The target was a rubredoxin-like domain-containing protein from an Armatimonadota bacterium, possibly a single domain of it.

Target sequence: MAFSRLYACDACEMGEALLTFAETWGADSKESAPSPYPGYGNVQGLFNRLWCPSCRRVQPWILLRLQPPAAHAVVAYAEAQRLGLTGYETGICMECRGTLSISAEDEPCPICDAGKLRLIGEWEDGI

Starting minibinder sequence: RLRINIEALMRFLRKAKEMRELAEELVEIEEGSDESPDDAEKRIFAIFKKFLKKFRRYFRRRFND

A model of the two together, with the target as the first chain:
């Protein structure tokens, strides 16, 4: 199950969503979707959308690629369970190579520099 | 399962010019006392879904999907 957490600046209108176990699936549910990484082509699988404190923005981190392709995303979640993936895995920022964070709570706002990001809500399913 | 930080959401809604009506709706629910807890929760969830639609337009400018 994808899990979404929404963070917003306590001083301005900026906000971002972090995701865990988000799906990469085609529009018709029969094909792969574009990878969240440049140059990786289409992929079926799961990724996290995490916070990079150094870049002050979100970055993707691929958790799982399915081979061969599957008709339904439920296959990806079954494979993740078999592999012991929890969705709380961290990753590396592709821009700065720093460690990504699963939380943006209390992080400086990238827009106004005066506010801090605060968790607004969390829910299952994607955004 | 949905968990909402009402205080943080209200603070954000009050700052966002486009979301002023949602802030007013949420205040009405928080100050209203005649509803059952289940009915109030449904209304708060509906407000949150409207908020996400407006916020999602903002997100799509930043996502590759």
């Amino acid at each position: 199950m994808a899990f979404s957490r929404l963070y917003a600046c306590d001083a301005c209108e900026m906000g971002e969503a972090l995701l865990t176990f988000a799906e990469t699936w085609g529009a018709d549910s029969k094909e792969s979707a574009p990878s969240p990484y440049p140059g990786y082509g289409n992929v079926q699988g799961l990724f996290n959308r995490l916070w990079c404190p150094s870049c002050r923005r979100v970055q993707p981190w691929i958790l799982l690629r399915l081979q061969p392709p599957a008709a339904h995303a439920v296959v990806a979640y079954a494979e993740a369970q078999r592999l012991g993936l929890t969705g709380y895995e961290t990753g590396i920022c592709m821009e700065c190579r720093g460690t990504l964070s699963i939380s943006a709570e209390d992080e400086p706002c990238p827009i106004c520099d005066a506010g801090k990001l605060r968790l607004i809500g969390e829910w299952e399913d994607g955004i | 399962r949905l968990r909402i930080n009402i205080e943080a959401l209200m603070r954000f809604l009050r700052k966002a010019k486009e979301m002023r009506e949602l802030a007013e709706e949420l205040v009405e629910i928080e100050e209203g006392s005649d509803e059952s807890p289940d009915d109030a929760e449904k209304r708060i969830f509906a407000i949150f879904k409207k908020f996400l639609k407006k916020f999602r337009r903002y997100f799509r400018r930043r996502f590759n999907d």

All structures and binding outcomes described here were computed predictions, and none was measured experimentally.

Trial 1 introduced p.Phe48His into the starting binder, the initial incumbent, and was predicted to be deleterious. Phe48, in helix 3, had rested against target Gly121 and Trp123, whereas the variant could not be placed reliably on the target. Histidine is smaller and more polar, and probably covered this nonpolar patch less well.

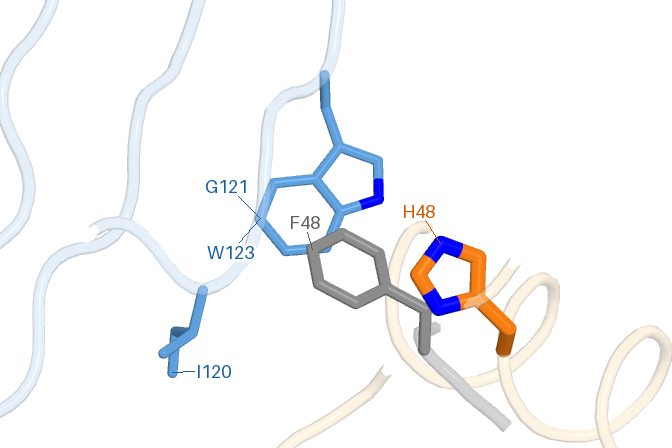
Binder p.Phe48His near target Ile120, Gly121 and Trp123, with the old side chain in gray, the new one in orange and target residues in blue. Here and below, any dashes link polar atoms that lie close in one sampled model; some don't hold up in repeat predictions, and the text doesn't count them.

In trial 2, p.Leu9Ile decreased predicted affinity. Leu9, in helix 1, had contacted target Ile120, and the variant had no dependable binding mode. Hydrophobicity was conserved, so the cause may have been isoleucine's branching near the backbone, which alters its shape and suits helices less well.

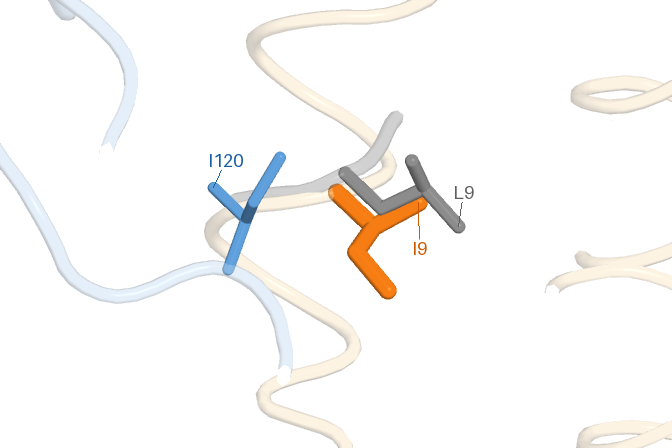
Binder p.Leu9Ile beside target Ile120.

Trial 3 combined p.Asn5Leu with p.Phe63Trp and was computed to be unfavorable. Asn5, in the loop after strand 1, had lain against target Ile120 and shared a backbone hydrogen bond with it. Phe63, in helix 3, had no persistent target contact. The variant's placement was uncertain, and a disturbed loop could not be distinguished from an effect of the bulkier tryptophan.

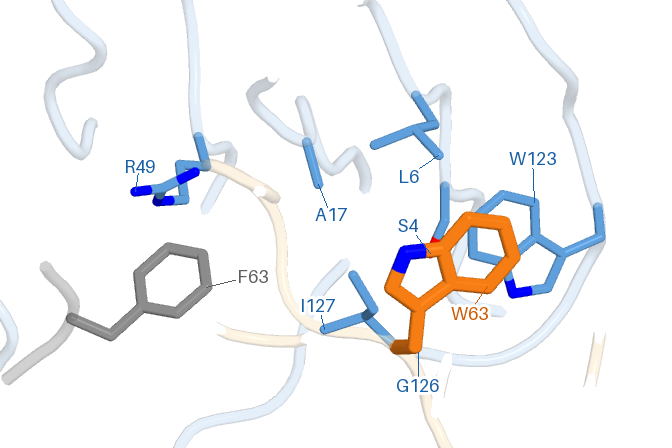
Binder p.Phe63Trp, overlaid on the earlier pose, with target residues including Leu6, Ala17, Trp123 and Ile127.

The trial 4 pair, p.Ala8Gly and p.Leu9Arg, was predicted to be deleterious. Both original helix 1 residues had touched target Ile120, and no reliable complex emerged without them. Glycine removed a methyl group and tends to loosen helices, while arginine brought charge toward a hydrocarbon side chain. Either could have been responsible.

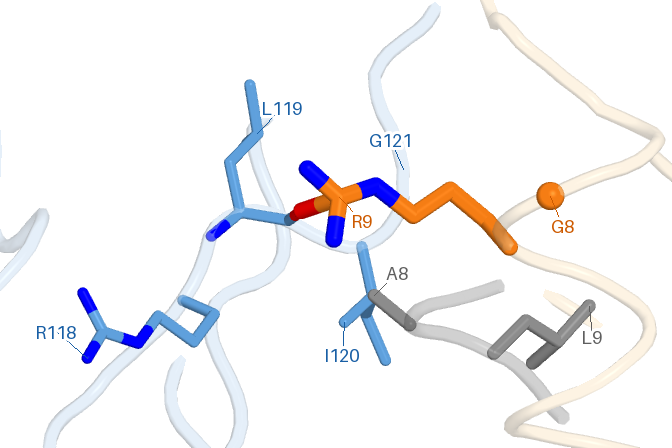
Binder p.Leu9Arg and p.Ala8Gly beside target Arg118, Leu119, Ile120 and Gly121.

With p.Phe12Tyr in trial 5, predicted affinity increased. Tyr12, in helix 1, preserved the phenylalanine's contacts with target Ala8 and Glu13 and added a hydrogen bond to the Glu13 backbone. Elsewhere, binder Lys15 gained hydrogen bonds to the backbones of target Cys9 and Cys12, and binder Phe51 reached target Ile120. The added hydroxyl probably helped anchor the helix to this target loop without sacrificing aromatic packing. This variant became the incumbent.

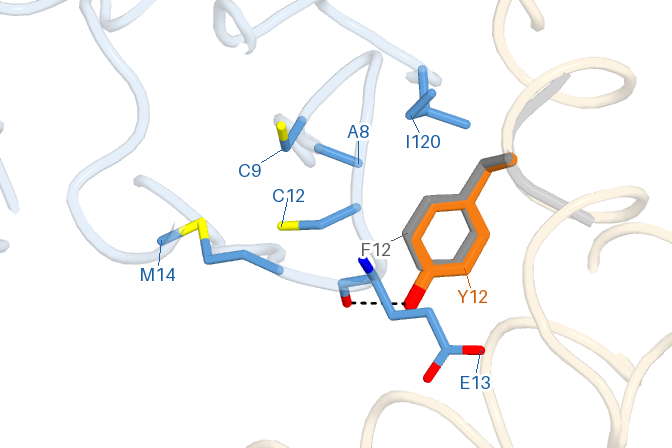
Binder p.Phe12Tyr among target Ala8, Cys9, Cys12, Glu13, Met14 and Ile120.

Trial 6 tested p.Ile4Lys, and predicted affinity decreased sharply. Ile4, in strand 1, had only grazed target Ile120 and Gly121, yet the variant lacked a well-defined position on the target. Such marginal contacts did not explain the loss. The isoleucine may instead have supported the strand or the binder's own core.

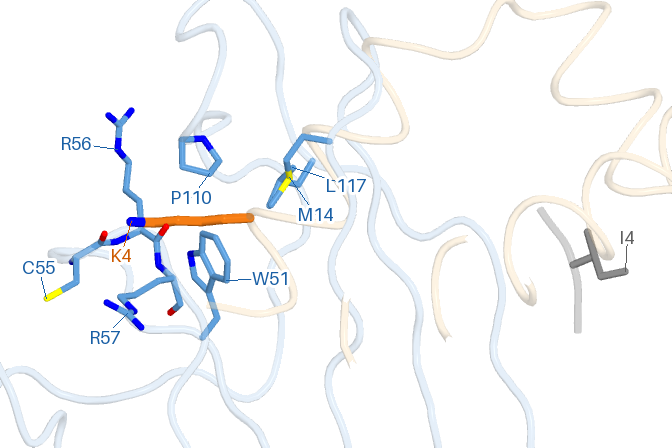
Binder p.Ile4Lys, overlaid on the earlier pose, with target residues including Met14, Trp51, Cys55 and Leu117.

In trial 7, p.Leu52Ala together with p.Phe55Glu was computed to be strongly unfavorable. On helix 3, Leu52 had met target Trp123, and Phe55 had covered target Leu6 and Gly15. The variant yielded no trustworthy complex. Shortening one side chain and charging the other presumably stripped much of the hydrophobic face from this helix.

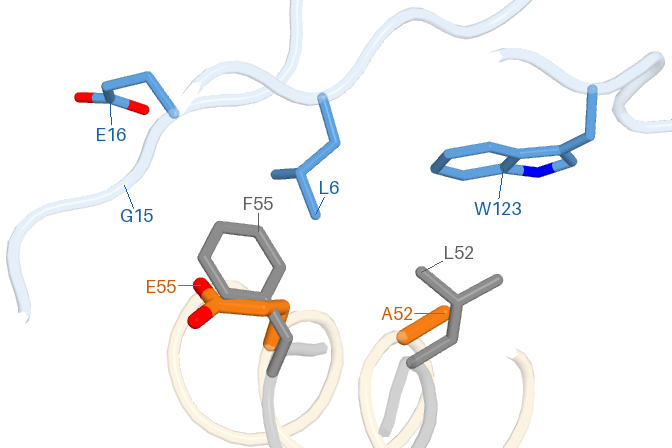
Binder p.Phe55Glu and p.Leu52Ala, overlaid on the earlier pose, near target Leu6, Gly15, Glu16 and Trp123.

Trial 8 paired p.Leu9Ile with p.Phe55Val and was predicted to be highly deleterious. The original residues had contacted target Ile120 and the Leu6–Gly15 patch, respectively, and the variant could not be positioned with confidence. Valine, although nonpolar, was probably too short to replace the ring. However, p.Leu9Ile had been unfavorable alone in the starting design, so the loss could not be assigned wholly to position 55.

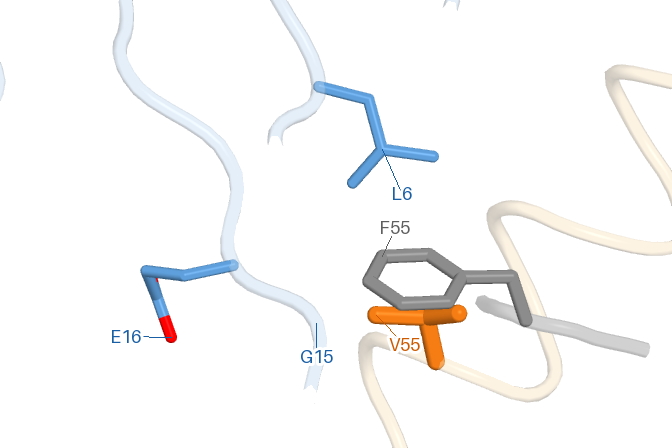
Binder p.Phe55Val near target Leu6, Gly15 and Glu16.

The trial 9 substitutions, p.Lys15Gly and p.Arg56Gln, were predicted to be approximately neutral. Lys15, in helix 1, had hydrogen-bonded to the backbones of target Cys9, Asp10 and Cys12 and lain against Asp10 and Ala11. Glycine kept none of these contacts, and position 56, in helix 3, engaged the target in neither form. The lysine's interactions thus appeared dispensable, perhaps because water competes well for exposed hydrogen bonds. The incumbent was retained.

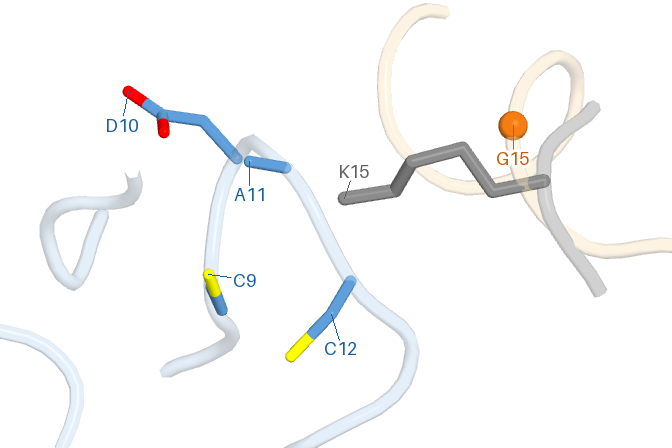
Binder p.Lys15Gly beside target Cys9, Asp10, Ala11 and Cys12.

Trial 10 introduced p.Phe51Asp and p.Phe63Ser, with a large decrease in predicted affinity. Within helix 3, Phe51 had bridged target Leu6 and Ile120, whereas Phe63 had only brushed target Glu16. No reliable binding mode remained. A carboxylate between aliphatic side chains was the likelier cause, although the substitutions were not tested separately.

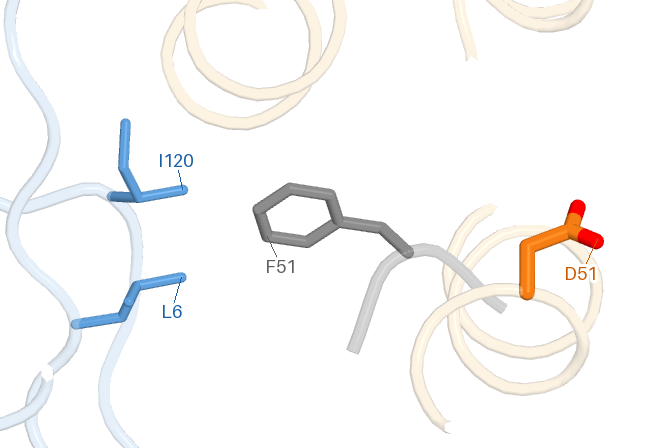
Binder p.Phe51Asp, overlaid on the earlier pose, near target Leu6 and Ile120.

In trial 11, the combination of p.Phe48Tyr and p.Leu52Glu was computed to be unfavorable. The binder shifted on the target: Tyr48 contacted Leu6, Ile120 and Gly121, and Glu52 contacted Leu6. Both positions had previously touched target Trp123, and neither now did. Their added polarity may have drawn helix 3 away from the indole ring.

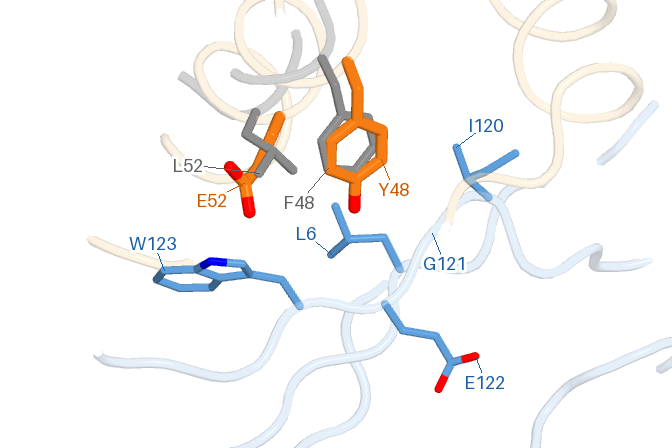
Binder p.Phe48Tyr and p.Leu52Glu with target Leu6, Ile120, Gly121, Glu122 and Trp123.

For p.Tyr12Lys with p.Arg56Ala in trial 12, predicted affinity decreased markedly. Tyr12 had supplied packing against target Ala8 and Glu13 and a hydrogen bond to the Glu13 backbone, while Arg56 had no lasting target contact. The variant's placement was unresolved. Loss of the ring was the more plausible cause, since a flexible lysine cannot offer the same flat surface, even where nearby acidic residues suit its charge.

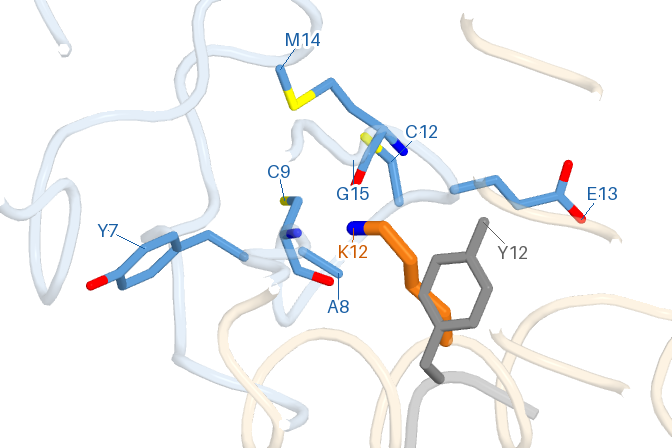
Binder p.Tyr12Lys, overlaid on the earlier pose, with target residues including Ala8, Cys12, Glu13 and Met14.

Trial 13 combined p.Lys15Arg with p.Glu35Leu and was predicted to be beneficial. Arg15 reproduced the lysine's hydrogen bonds to the backbones of target Cys9, Asp10 and Cys12 and its packing against Asp10 and Ala11. Loop position 35 had no stable target contact before or after. Binder Phe59 gained contact with target Glu16, while binder Arg11 lost contact with target Asp10. These changes did not clearly explain the gain, particularly as position 15 had tolerated glycine. Both substitutions passed into the new incumbent.

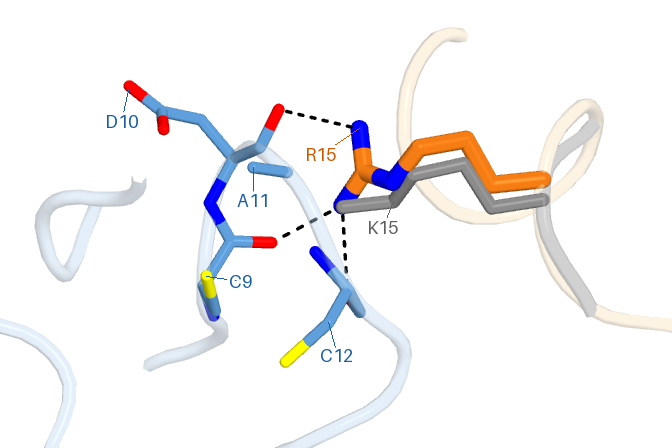
Binder p.Lys15Arg beside target Cys9, Asp10, Ala11 and Cys12.

Trial 14, comprising p.Ala16Leu and p.Phe48Tyr, was predicted to be deleterious. Leu16, in the loop after helix 1, touched target Glu13 as alanine had. Tyr48 kept target Gly121 but lost Trp123. Binder Tyr12 and Arg56 gained contacts with target Ile120 and Trp123, respectively. However, binder Leu9 left Ile120, and hydrogen bonds from binder Asn5 to target Leu119 and from binder Lys17 to target Glu13 disappeared. The repeated separation of Tyr48 from Trp123 suggested a poorly accommodated hydroxyl, although this substitution was not isolated.

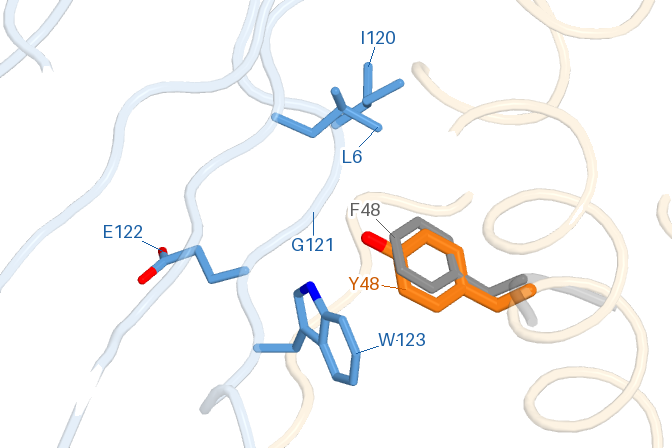
Binder p.Phe48Tyr with target Leu6, Ile120, Gly121, Glu122 and Trp123.

In trial 15, p.Phe48Asn plus p.Phe55Gln was computed to be highly unfavorable. The rings had covered target Gly121 and Trp123 at one site and Leu6 and Gly15 at the other, and the variant did not settle into a credible complex. Small polar amides were probably poor replacements on these surfaces, even without a net charge.

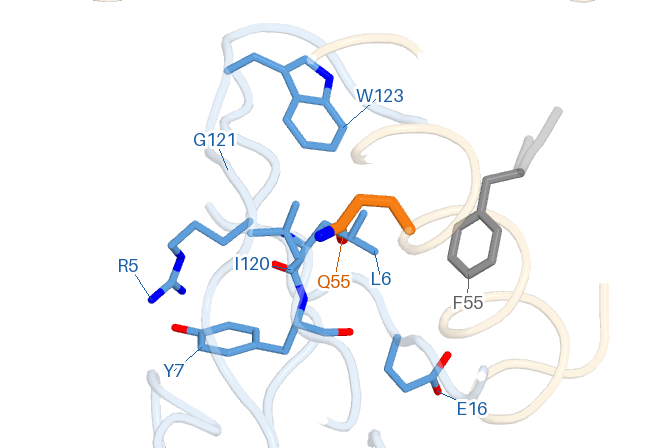
Binder p.Phe55Gln, overlaid on the earlier pose, with target residues including Leu6, Glu16, Ile120 and Trp123.

Trial 16 introduced p.Tyr58Trp and p.Phe59Arg, and predicted affinity increased. In helix 3, Tyr58 had only skimmed target Gly15, whereas the larger Trp58 lay against target Glu13. Phe59 had rested on target Gly15 and Glu16; Arg59 instead hydrogen-bonded to the Gly15 backbone and formed a salt bridge with Glu16, despite the nearby like charge of target Arg49. Binder Arg1 also gained a backbone hydrogen bond with target Glu124. Broader packing and charge complementarity may both have contributed, and the pair was carried forward in the incumbent.

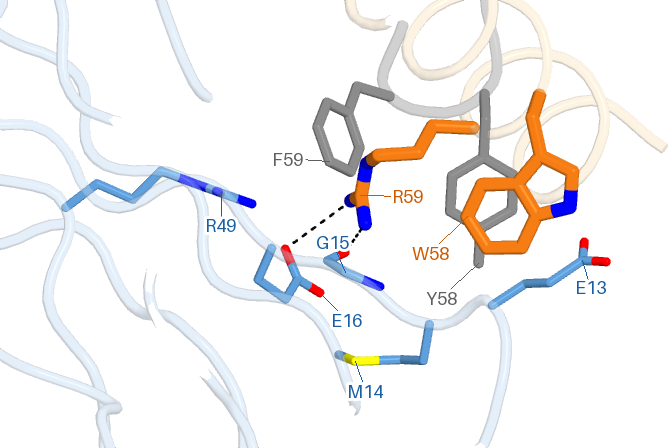
Binder p.Phe59Arg and p.Tyr58Trp, with the old binder overlaid on the new pose, near target Glu13, Met14, Gly15, Glu16 and Arg49.

The trial 17 substitutions, p.Arg1Gly and p.Phe55Tyr, were predicted to be strongly deleterious. Gly1, at the amino terminus, preserved the backbone hydrogen bond with target Glu124. Tyr55 still met target Leu6 but exchanged Gly15 for Glu16 and Leu18. The hydroxyl may have displaced the ring from a close fit over the glycine, although removing a positive charge near the acidic target strand could also have mattered.

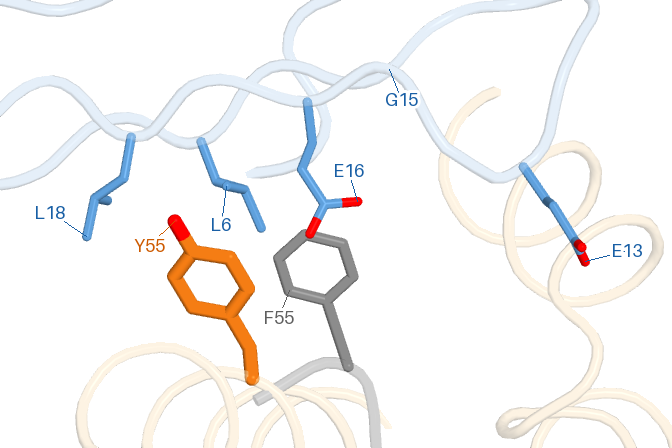
Binder p.Phe55Tyr among target Leu6, Glu13, Gly15, Glu16 and Leu18.

In trial 18, p.Ala16Ile was computed to be favorable. Ile16 touched target Glu13, as alanine had. Binder Tyr12 gained contacts with target Met14 and Ile120, and binder Arg62 formed a salt bridge with Glu13. Binder Asn5 lost its hydrogen bond to target Leu119, while binder Phe48 and Phe51 lost contact with target Gly121 and Ile120, respectively. The branched side chain may have adjusted how the binder sat around Glu13. Leucine had been tested here only alongside p.Phe48Tyr, so a specific preference for isoleucine was not established. This variant became the incumbent.

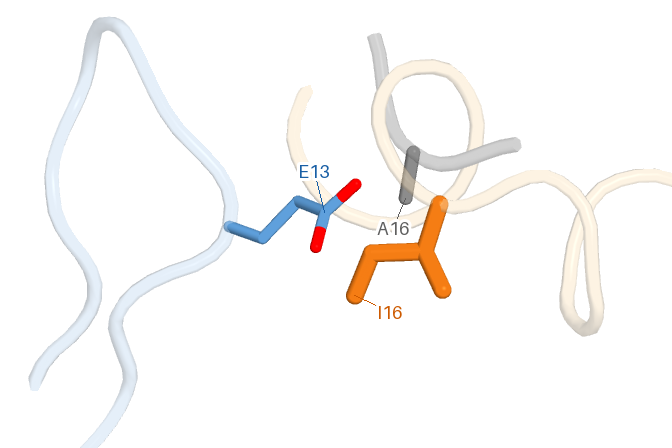
Binder p.Ala16Ile beside target Glu13.

The best design overall carried p.Phe12Tyr, p.Lys15Arg, p.Ala16Ile, p.Glu35Leu, p.Tyr58Trp and p.Phe59Arg. Its interface was modelled with confidence, and its predicted affinity was much higher than that of the starting binder.

Final minibinder sequence: RLRINIEALMRYLRRIKEMRELAEELVEIEEGSDLSPDDAEKRIFAIFKKFLKKFRRWRRRRFND

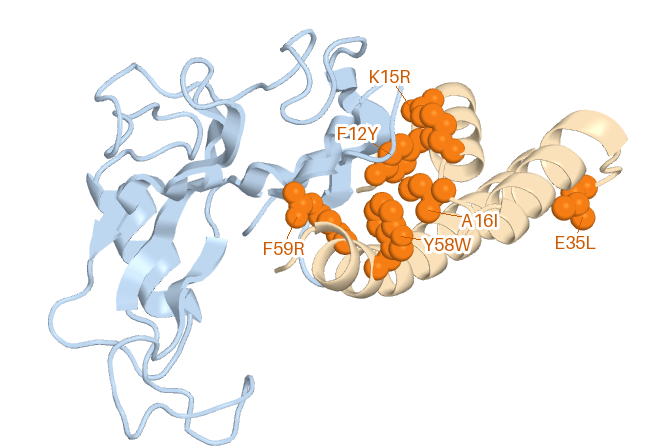
The whole final complex, with the target in pale blue, the binder in pale orange and side chains differing from the start as orange spheres.

Overall, the predictions favored a binder that paired with a target strand and covered the adjacent nonpolar surface. Binder Arg1, Arg3 and Asn5 made backbone hydrogen bonds with target Glu124, Glu122 and Ile120, respectively. Hydrophobic side chains carried the packing: binder Ala8 against target Ile120, Phe48 and Leu52 against Trp123, and Phe51 and Phe55 against Leu6. Around target residues 9 to 16, the predictions favored side chains combining bulk with hydrogen bonding or positive charge. Binder Tyr12 and Ile16 each had support from a single substitution. Trp58 and Arg59, facing target Glu13 and Glu16, were supported only as a pair, as were Arg15 and the noncontacting Leu35.

The predictions disfavored lysine at binder position 4, isoleucine at position 9 and histidine at position 48. With the caveat that the evidence came from paired substitutions, they also argued against losing the ring at position 12, against small or charged residues at positions 51 and 52, and against every tested replacement of Phe48 or Phe55, even tyrosine.